User: The target is a bacterial ferrous iron transporter FeoA-like domain-containing protein: MKKSNITAEKQLLLKKLSMANSGDEGRIVSVHGDNRFLSRITSMGLTIGSAINVIQNENKRPILVHARDTMIAINRKECEKILLEVMEK

The starting nanobody, numbered sequentially along its chain, is: EVQLVESGGGLVQPGGSLRLSCAASGYSVSLMILGWYRQAPGKGREFVAAISILGRTYYADSVKGRFTISRDNSKNTVYLQMNSLRAEDTAVYYCAAKTIENITKQYWGQGTQVTVSS

This is the structural model for those sequences.
């Protein structure tokens, strides 16, 4: 079937940071975890509304992001707890 | 569970205005990405506007400056104000939502017809 009900040109999506692709640009909409995790993420300047550029997401390695002129490596289990809004293509 | 009901469609003259409403139930609109899509006869469904969980708004180029999406959390409702309507805006308009609880699922309303004709 060739009929599509939705164009793929622009789409606002929700992604776990663990599933984000290199080059994705988005903003944090949810961070869930224990107090130690939340404190550490906040101390890196990553809060609700923070802009995130995903630099590198390679299997079995921490995910490298750029936020506020800083490169931050976040382990994959922690990235499962961070939800981004991403505008694609 | 999540249900979206559109209203406010109708027949309007070129240059006119119309406000569409999308009433949500089963989840708070404050925790949703909400958007409007439209489908003209013989065409695919196309993006019109979206409002993010953070309240940021996004528009297709063809409607920028004419359409405004907004959200009223107290009524659990999203609106599309359509001004300066043109014949090419004629379509069935659909409300769509994604929730933070299930990020892979998109919910759809049944659609409301907007017809712009002299």
């Amino acid at each position: 079937m060739k009929k599509s009900n939705i164009t793929a040109e622009k789409q606002l999506l929700l992604k776990k940071l663990s599933m984000a692709n290199s080059g994705d640009e988005g903003r944090i909409v949810s961070v869930h975890g224990d107090n130690r995790f939340l404190s550490r993420i906040t101390s890196m300047g990553l809060t609700i509304g923070s802009a995130i550029n995903v630099i590198q997401n390679e299997n079995k390695r921490p995910i490298l992001v750029h936020a506020r002129d800083t490169m931050i490596a976040i382990n994959r289990k922690e990235c499962e707890k961070i939800l981004l809004e991403v505008m694609e293509k | 569970e999540v249900q979206l009901v559109e209203s406010g469609g109708g027949l309007v003259q070129p240059g006119g205005s119309l406000r569409l409403s999308c009433a949500a139930s089963g989840y708070s609109v404050s925790l949703m990405i909400l958007g409007w899509y439209r489908q003209a006869p013989g065409k695919g469904r196309e993006f019109v506007a979206a409002i993010s969980i953070l309240g940021r708004t996004y528009y297709a180029d063809s409607v920028k400056g004419r359409f405004t999406i907004s959200r009223d959390n107290s009524k659990n409702t999203v609106y599309l104000q359509m001004n300066s309507l043109r014949a090419e805006d004629t379509a069935v308009y659909y409300c769509a939502a994604k929730t933070i609880e299930n990020i892979t699922k998109q919910y759809w309303g049944q659609g409301t017809q907007v017809t712009v004709s002299s």

Reply: All the structures and binding outcomes discussed here come from computation, not from measurement.

User: Is the nanobody's Tyr58Phe variant predicted to be the better binder?

Reply: No, it is predicted to be comparable, so the starting design remains the parent, the best design so far. Either ring at this CDR2 position rests against the target's Leu12 and Met87, suggesting that the hydroxyl adds little here.

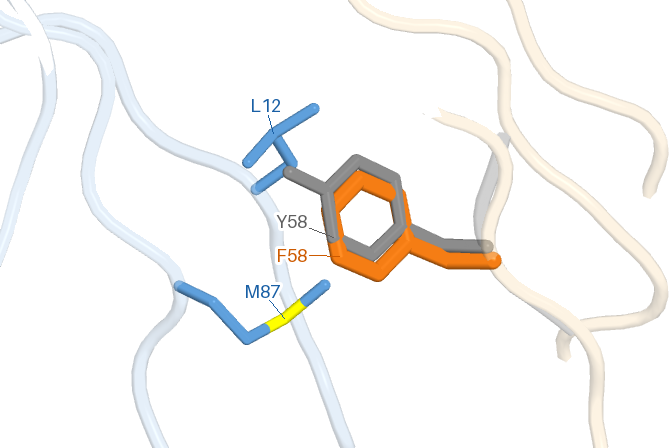
Tyr58Phe beside target Leu12 and Met87, with the old side chain gray, the new one orange and target residues blue. Here and below, any dashes link polar atoms that lie close in one sampled model; the discussion ignores those that don't recur across predictions.

User: Does Lys98Arg compromise recognition of the target?

Reply: No, predicted recognition improves, and this variant becomes the parent. In CDR3, lysine only grazes the target's Leu12, Leu13 and Leu14, whereas arginine settles against Leu13. The charge is unchanged, so the benefit probably comes from arginine's longer reach and broad, flat end.

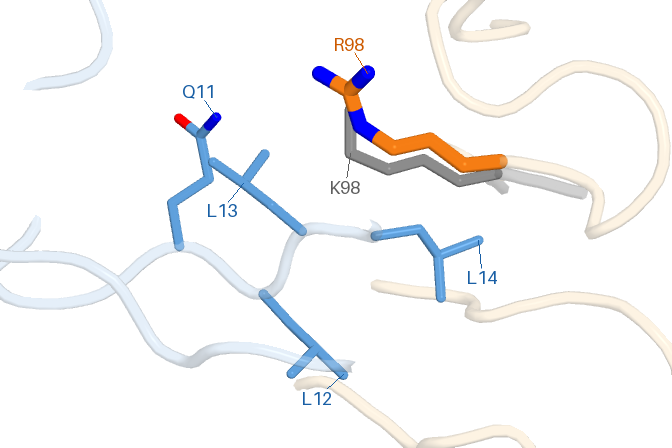
Lys98Arg with target Gln11, Leu12, Leu13 and Leu14.

User: If Ser52Asn were the only difference from the parent, would binding remain the same?

Reply: No, it is predicted to fall sharply, so serine stays. This CDR2 serine hydrogen-bonds to the target's Glu85, and with asparagine no reliable binding arrangement emerges. An amide can also donate hydrogen bonds, but perhaps not with the geometry this spot requires.

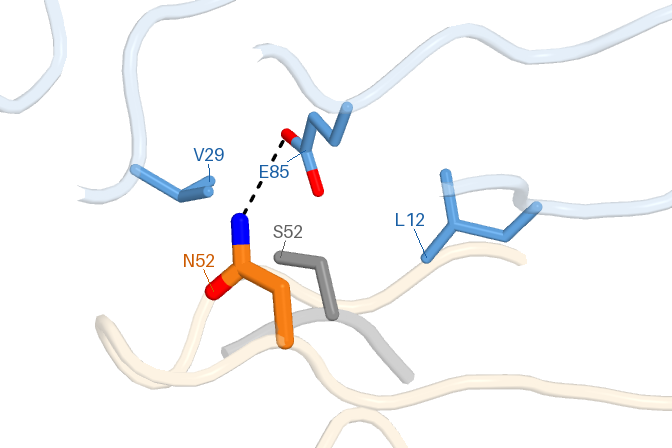
Ser52Asn with target Leu12, Val29 and Glu85.

User: Do Arg56Glu, Asn102Glu and Gln106Val together make a better binder?

Reply: No, the prediction is comparable, and none is kept. In CDR2, Arg56 lies against the target's Arg27 despite their shared charge, and glutamate forms a salt bridge there instead. CDR3 positions 102 and 106 make no lasting contact before or after.

The binder's Ile33 gains contact with target Glu85, but its Ala50 and Leu54 lose their packing against target Leu12 and Glu85, respectively. Those losses may offset the salt bridge.

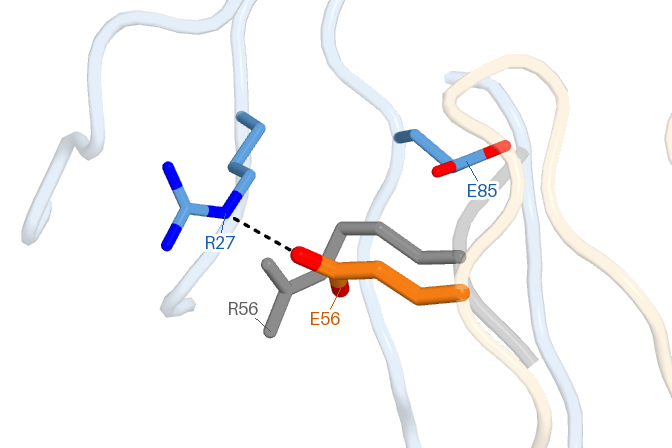
Arg56Glu with target Arg27 and Glu85.

User: Does Thr99Ser compromise recognition?

Reply: No, predicted recognition is unaffected, and the parent stands. Both residues at this CDR3 position merely brush the target's Leu14, so threonine's methyl group seems dispensable.

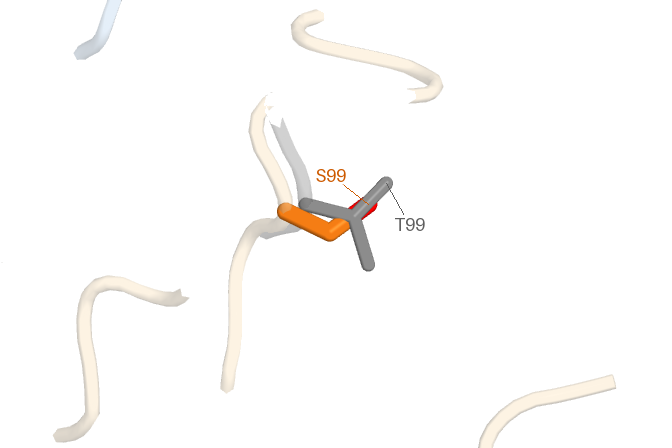
Thr99Ser, with no target residue close enough to be drawn.

User: Would binding remain the same with Ser52Tyr, Ile53Tyr and Thr99Tyr?

Reply: No, it is expected to drop steeply, and the set is discarded. The parent bonds to target Glu85 through Ser52 and meets target Leu14 through CDR2's Ile53 and, faintly, Thr99. The variant cannot be placed with confidence. The bulky rings may crowd the interface, though none can be blamed individually.

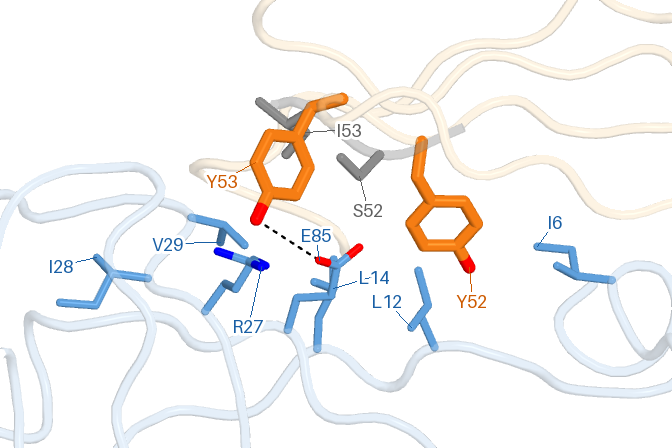
Ser52Tyr and Ile53Tyr near target residues including Leu14, Val29 and Glu85.

User: Is the Ile103Trp variant predicted to be the better binder?

Reply: No, it is predicted to be worse, so isoleucine stays. This CDR3 residue sits against the target's Leu14, Lys15 and Leu83. Tryptophan keeps the leucines but trades Lys15 for Lys16, while the binder's Trp108 picks up target Ile6. The broad ring may fit less snugly than a branched aliphatic chain.

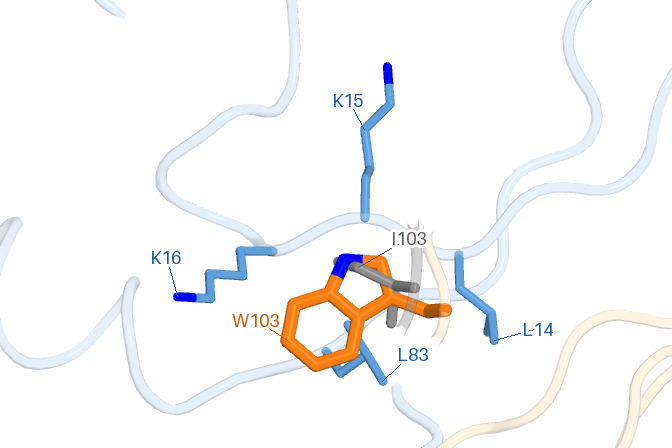
Ile103Trp with target Leu14, Lys15, Lys16 and Leu83.

User: Does Leu31Asn compromise recognition?

Reply: No, recognition is predicted to be unaffected, and the parent is unchanged. Neither residue at this CDR1 position holds a contact with the target, which probably explains why a polar replacement is tolerated.

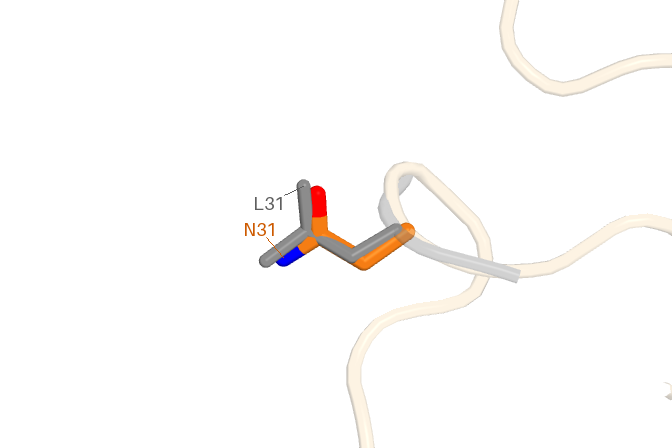
Leu31Asn, with no target residue near enough to show.

User: Would binding remain the same with Ile53Glu, Tyr58Phe and Ile103Pro?

Reply: No, predicted binding decreases, and these are dropped. The nanobody docks differently, leaving its contacts with target Leu12, Leu14, Lys15, Leu83 and Met87. Its Glu53 now hydrogen-bonds to target Gln56 and forms a salt bridge with Arg61. Its Phe58 meets target Asn53, Ile55 and His66, and its Pro103 meets target Pro62. Replacing both isoleucines plausibly undermines the hold on the original hydrophobic patch.

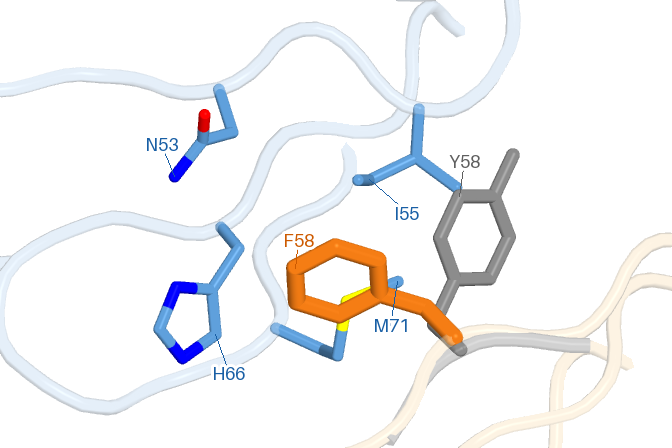
Tyr58Phe, with the old binder laid onto the new pose, near target Asn53, Ile55, His66 and Met71.

User: Is Tyr58Phe alone an improvement, now that the parent carries Arg98?

Reply: No, it is again predicted to be comparable and is not adopted. Phenylalanine covers the target's Leu12 and Met87 just as tyrosine does.

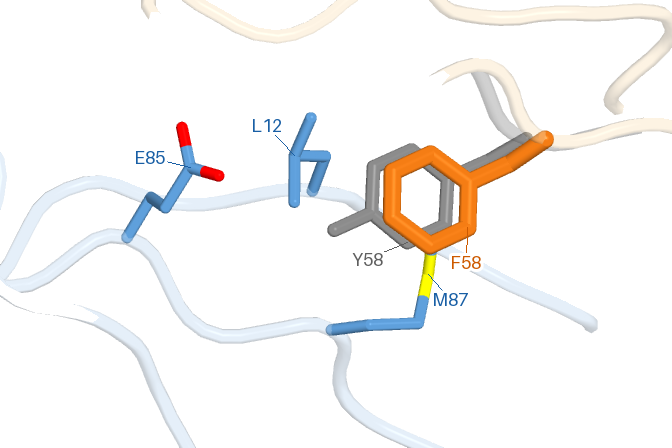
Tyr58Phe with target Leu12, Glu85 and Met87.

User: Do Ile33Arg, Ile53Phe and Thr99Ser compromise recognition?

Reply: Yes, predicted recognition is severely compromised, so the parent stays. CDR1's Ile33 lies against the target's Leu12, Leu13 and Leu14, and the binder's Ile53 also meets Leu14. The variant yields no dependable complex. Since Thr99Ser was harmless alone, the likelier causes are a charge among the leucines, the ring at 53, or both.

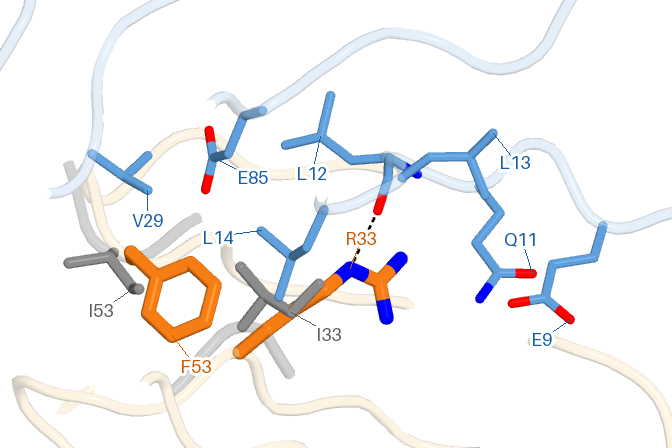
Ile33Arg and Ile53Phe near target residues including Leu12, Leu13, Leu14 and Val29.

User: Would binding remain the same with Ile33Val, Thr99Ser and Ile100Met?

Reply: No, it is predicted to increase, and all three enter the parent. Val33 keeps target Leu12 and Leu14 but releases Leu13, and Ser99 still skims Leu14. In CDR3, Met100 rests on target Leu83 as isoleucine did. A smaller residue at 33 or a more flexible one at 100 may ease the fit, but this step cannot separate them.

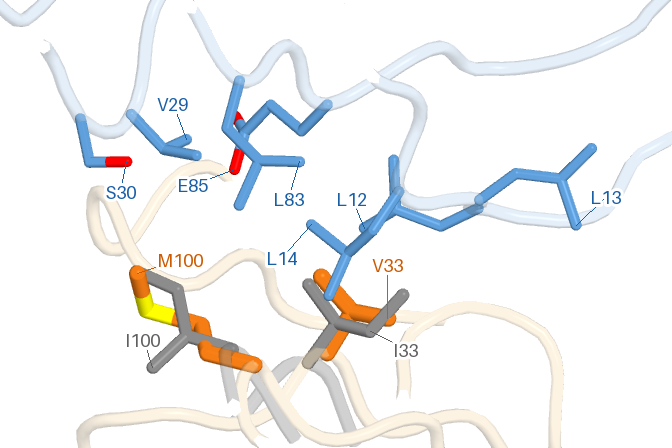
Ile33Val and Ile100Met near target residues including Leu12, Leu13, Leu14 and Leu83.

User: Is a variant with Ser52Tyr, Tyr58His and Ile103Lys predicted to bind better?

Reply: No, it is predicted to be far worse and is set aside. No convincing placement remains. The substitutions remove the serine that bonds to target Glu85, and put more polar side chains where the parent covers target Leu12, Met87, Leu14 and Leu83. Any of these could be responsible.

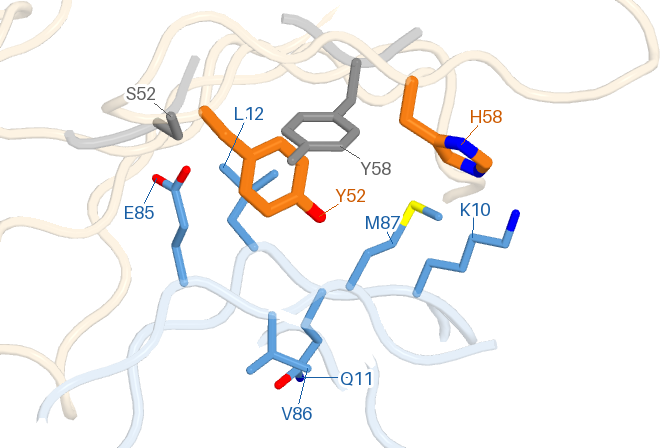
Ser52Tyr and Tyr58His near target residues including Leu12, Glu85 and Met87.

User: Does Tyr58Phe compromise recognition in the current parent?

Reply: No, predicted recognition improves, and Phe58 is carried forward. The ring still touches target Leu12 and Met87, but the binder's Leu54 gains a backbone hydrogen bond to target Glu85. As the same substitution was neutral earlier, its value seems to depend on the rest of the binder, perhaps through a subtle shift of CDR2.

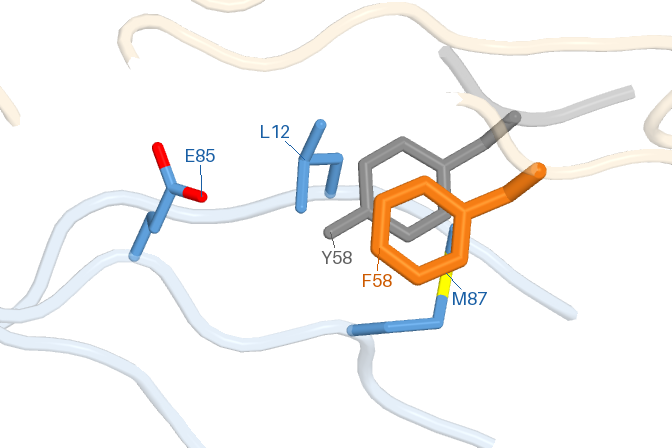
Tyr58Phe beside target Leu12, Glu85 and Met87.

User: If Arg56Gln were the only difference, would binding remain the same?

Reply: No, it is expected to decrease, so arginine stays. Glutamine removes the like-charge pairing and hydrogen-bonds to the target's Arg27, but it no longer packs against that residue, and the binder's Leu54 loses target Gly49. Arginine's packing may be worth more than its repulsion costs, which would also fit the lack of gain in the Arg56Glu combination.

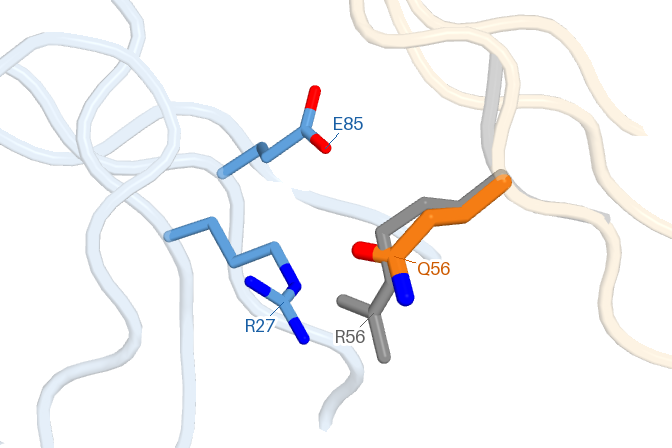
Arg56Gln with target Arg27 and Glu85.

User: Is the Ser52Phe variant predicted to be the better binder?

Reply: No, it is predicted to be worse and is not kept. The hydrogen bond to target Glu85 gives way to packing on Glu85, Val86 and Met87. The binder's Arg98 gains a hydrogen bond to target Leu12's backbone, but its Ala50 and Phe58 lose Leu12, and its Leu54 loses target Gly49. Since the smaller asparagine fared worse still, serine's particular bond probably matters beyond its size.

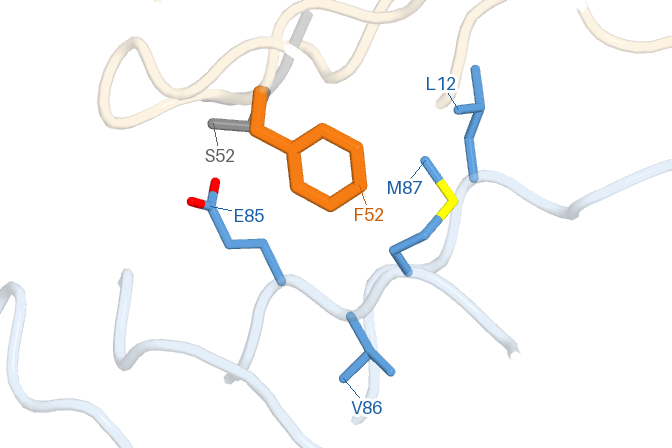
Ser52Phe with target Leu12, Glu85, Val86 and Met87.

User: Does Val33Tyr compromise recognition?

Reply: Yes, predicted recognition suffers badly, and valine stays. Valine nestles against the target's Leu12 and Leu14, whereas tyrosine gives no trustworthy bound structure. The space appears to accept valine or isoleucine but not a long aromatic side chain.

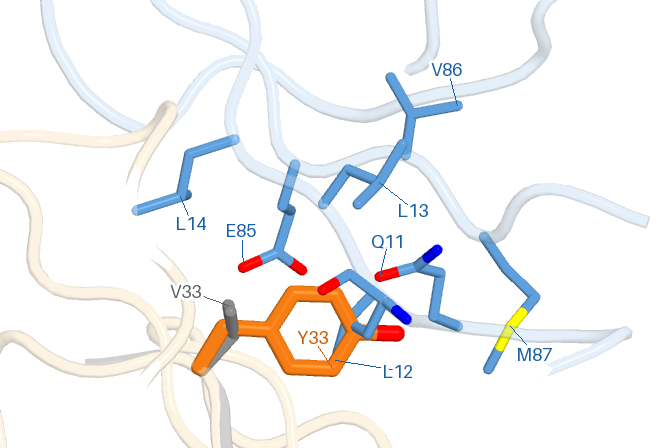
Val33Tyr, laid onto the earlier design's pose, near target residues including Leu12, Leu14 and Glu85.

User: With Ile53Phe alone, would binding remain the same?

Reply: No, a large decrease is predicted, so isoleucine is retained. Phenylalanine keeps the contact with target Val29 and the backbone hydrogen bond to Glu85, but loses Leu14. The binder's neighboring Leu54 also loses target Gly49 and its own backbone bond to Glu85. The ring probably pushes this stretch of CDR2 out of place.

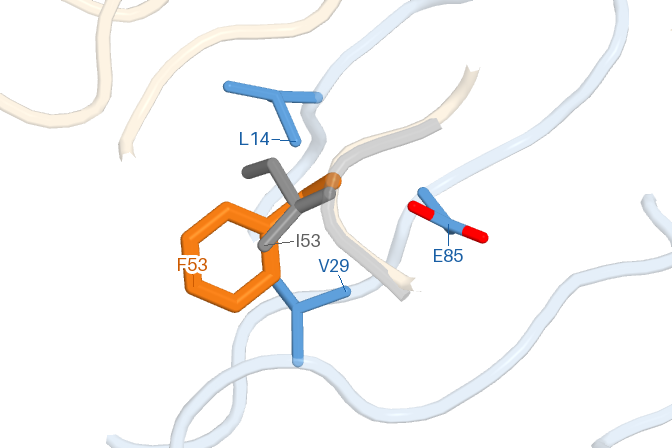
Ile53Phe with target Leu14, Val29 and Glu85.

User: Is the Gln106His variant predicted to be the better binder?

Reply: No, it is predicted to be comparable, and glutamine stays. Either side chain only just reaches the target's Gln11, so this position seems peripheral.

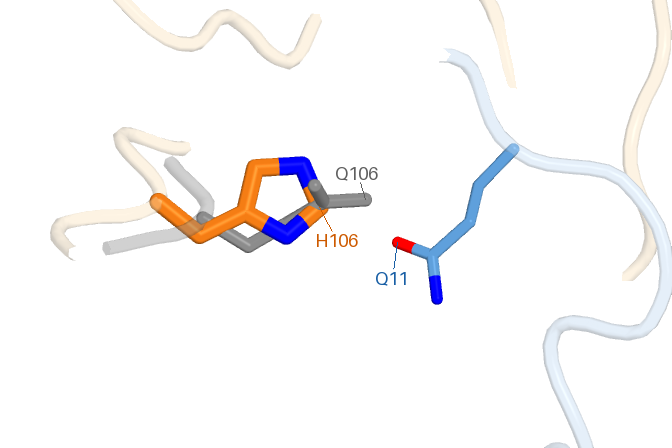
Gln106His with target Gln11.

User: Which design is best overall?

Reply: The one carrying Ile33Val, Tyr58Phe, Lys98Arg, Thr99Ser and Ile100Met. It is predicted to bind far better than the starting nanobody, with a confidently modelled interface.

Its sequence is: EVQLVESGGGLVQPGGSLRLSCAASGYSVSLMVLGWYRQAPGKGREFVAAISILGRTFYADSVKGRFTISRDNSKNTVYLQMNSLRAEDTAVYYCAARSMENITKQYWGQGTQVTVSS

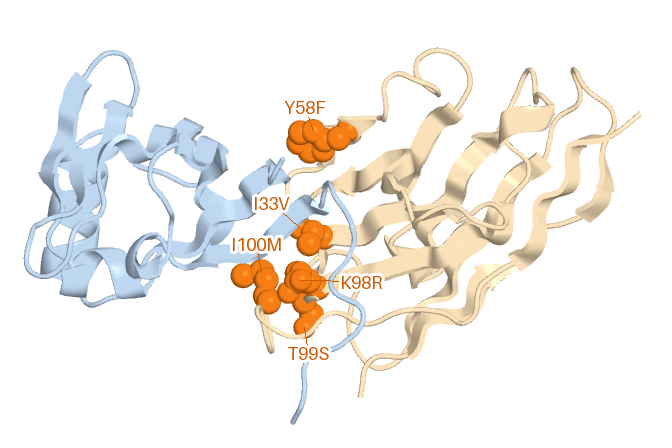
The whole final complex, with the target pale blue, the binder pale orange and side chains that differ from the start as orange spheres.

User: What does this target want from a binder?

Reply: The predictions favor closely fitted hydrophobic side chains over the target's strand residues Leu12, Leu14, Val29, Leu83 and Met87. On the binder, that means a small aliphatic residue at 33, isoleucine at 53 and 103, methionine or isoleucine at 100, and phenylalanine at 58, supported by Ala50 and the framework's Phe47.

They also favor hydrogen bonds to target Glu85, from the binder's Ser52 and the backbone of its Ile53 and Leu54. Arginine suits binder position 98, where it meets target Leu13 and hydrogen-bonds to Gln11, and is worth keeping at 56 despite facing target Arg27.

They disfavor replacing the binder's Ser52 or putting aromatic rings at its positions 33, 53 or 103. Charges on the hydrophobic patch also look risky, though they appear only in combinations. Binder positions 31, 102 and 106 offer little in the variants tried.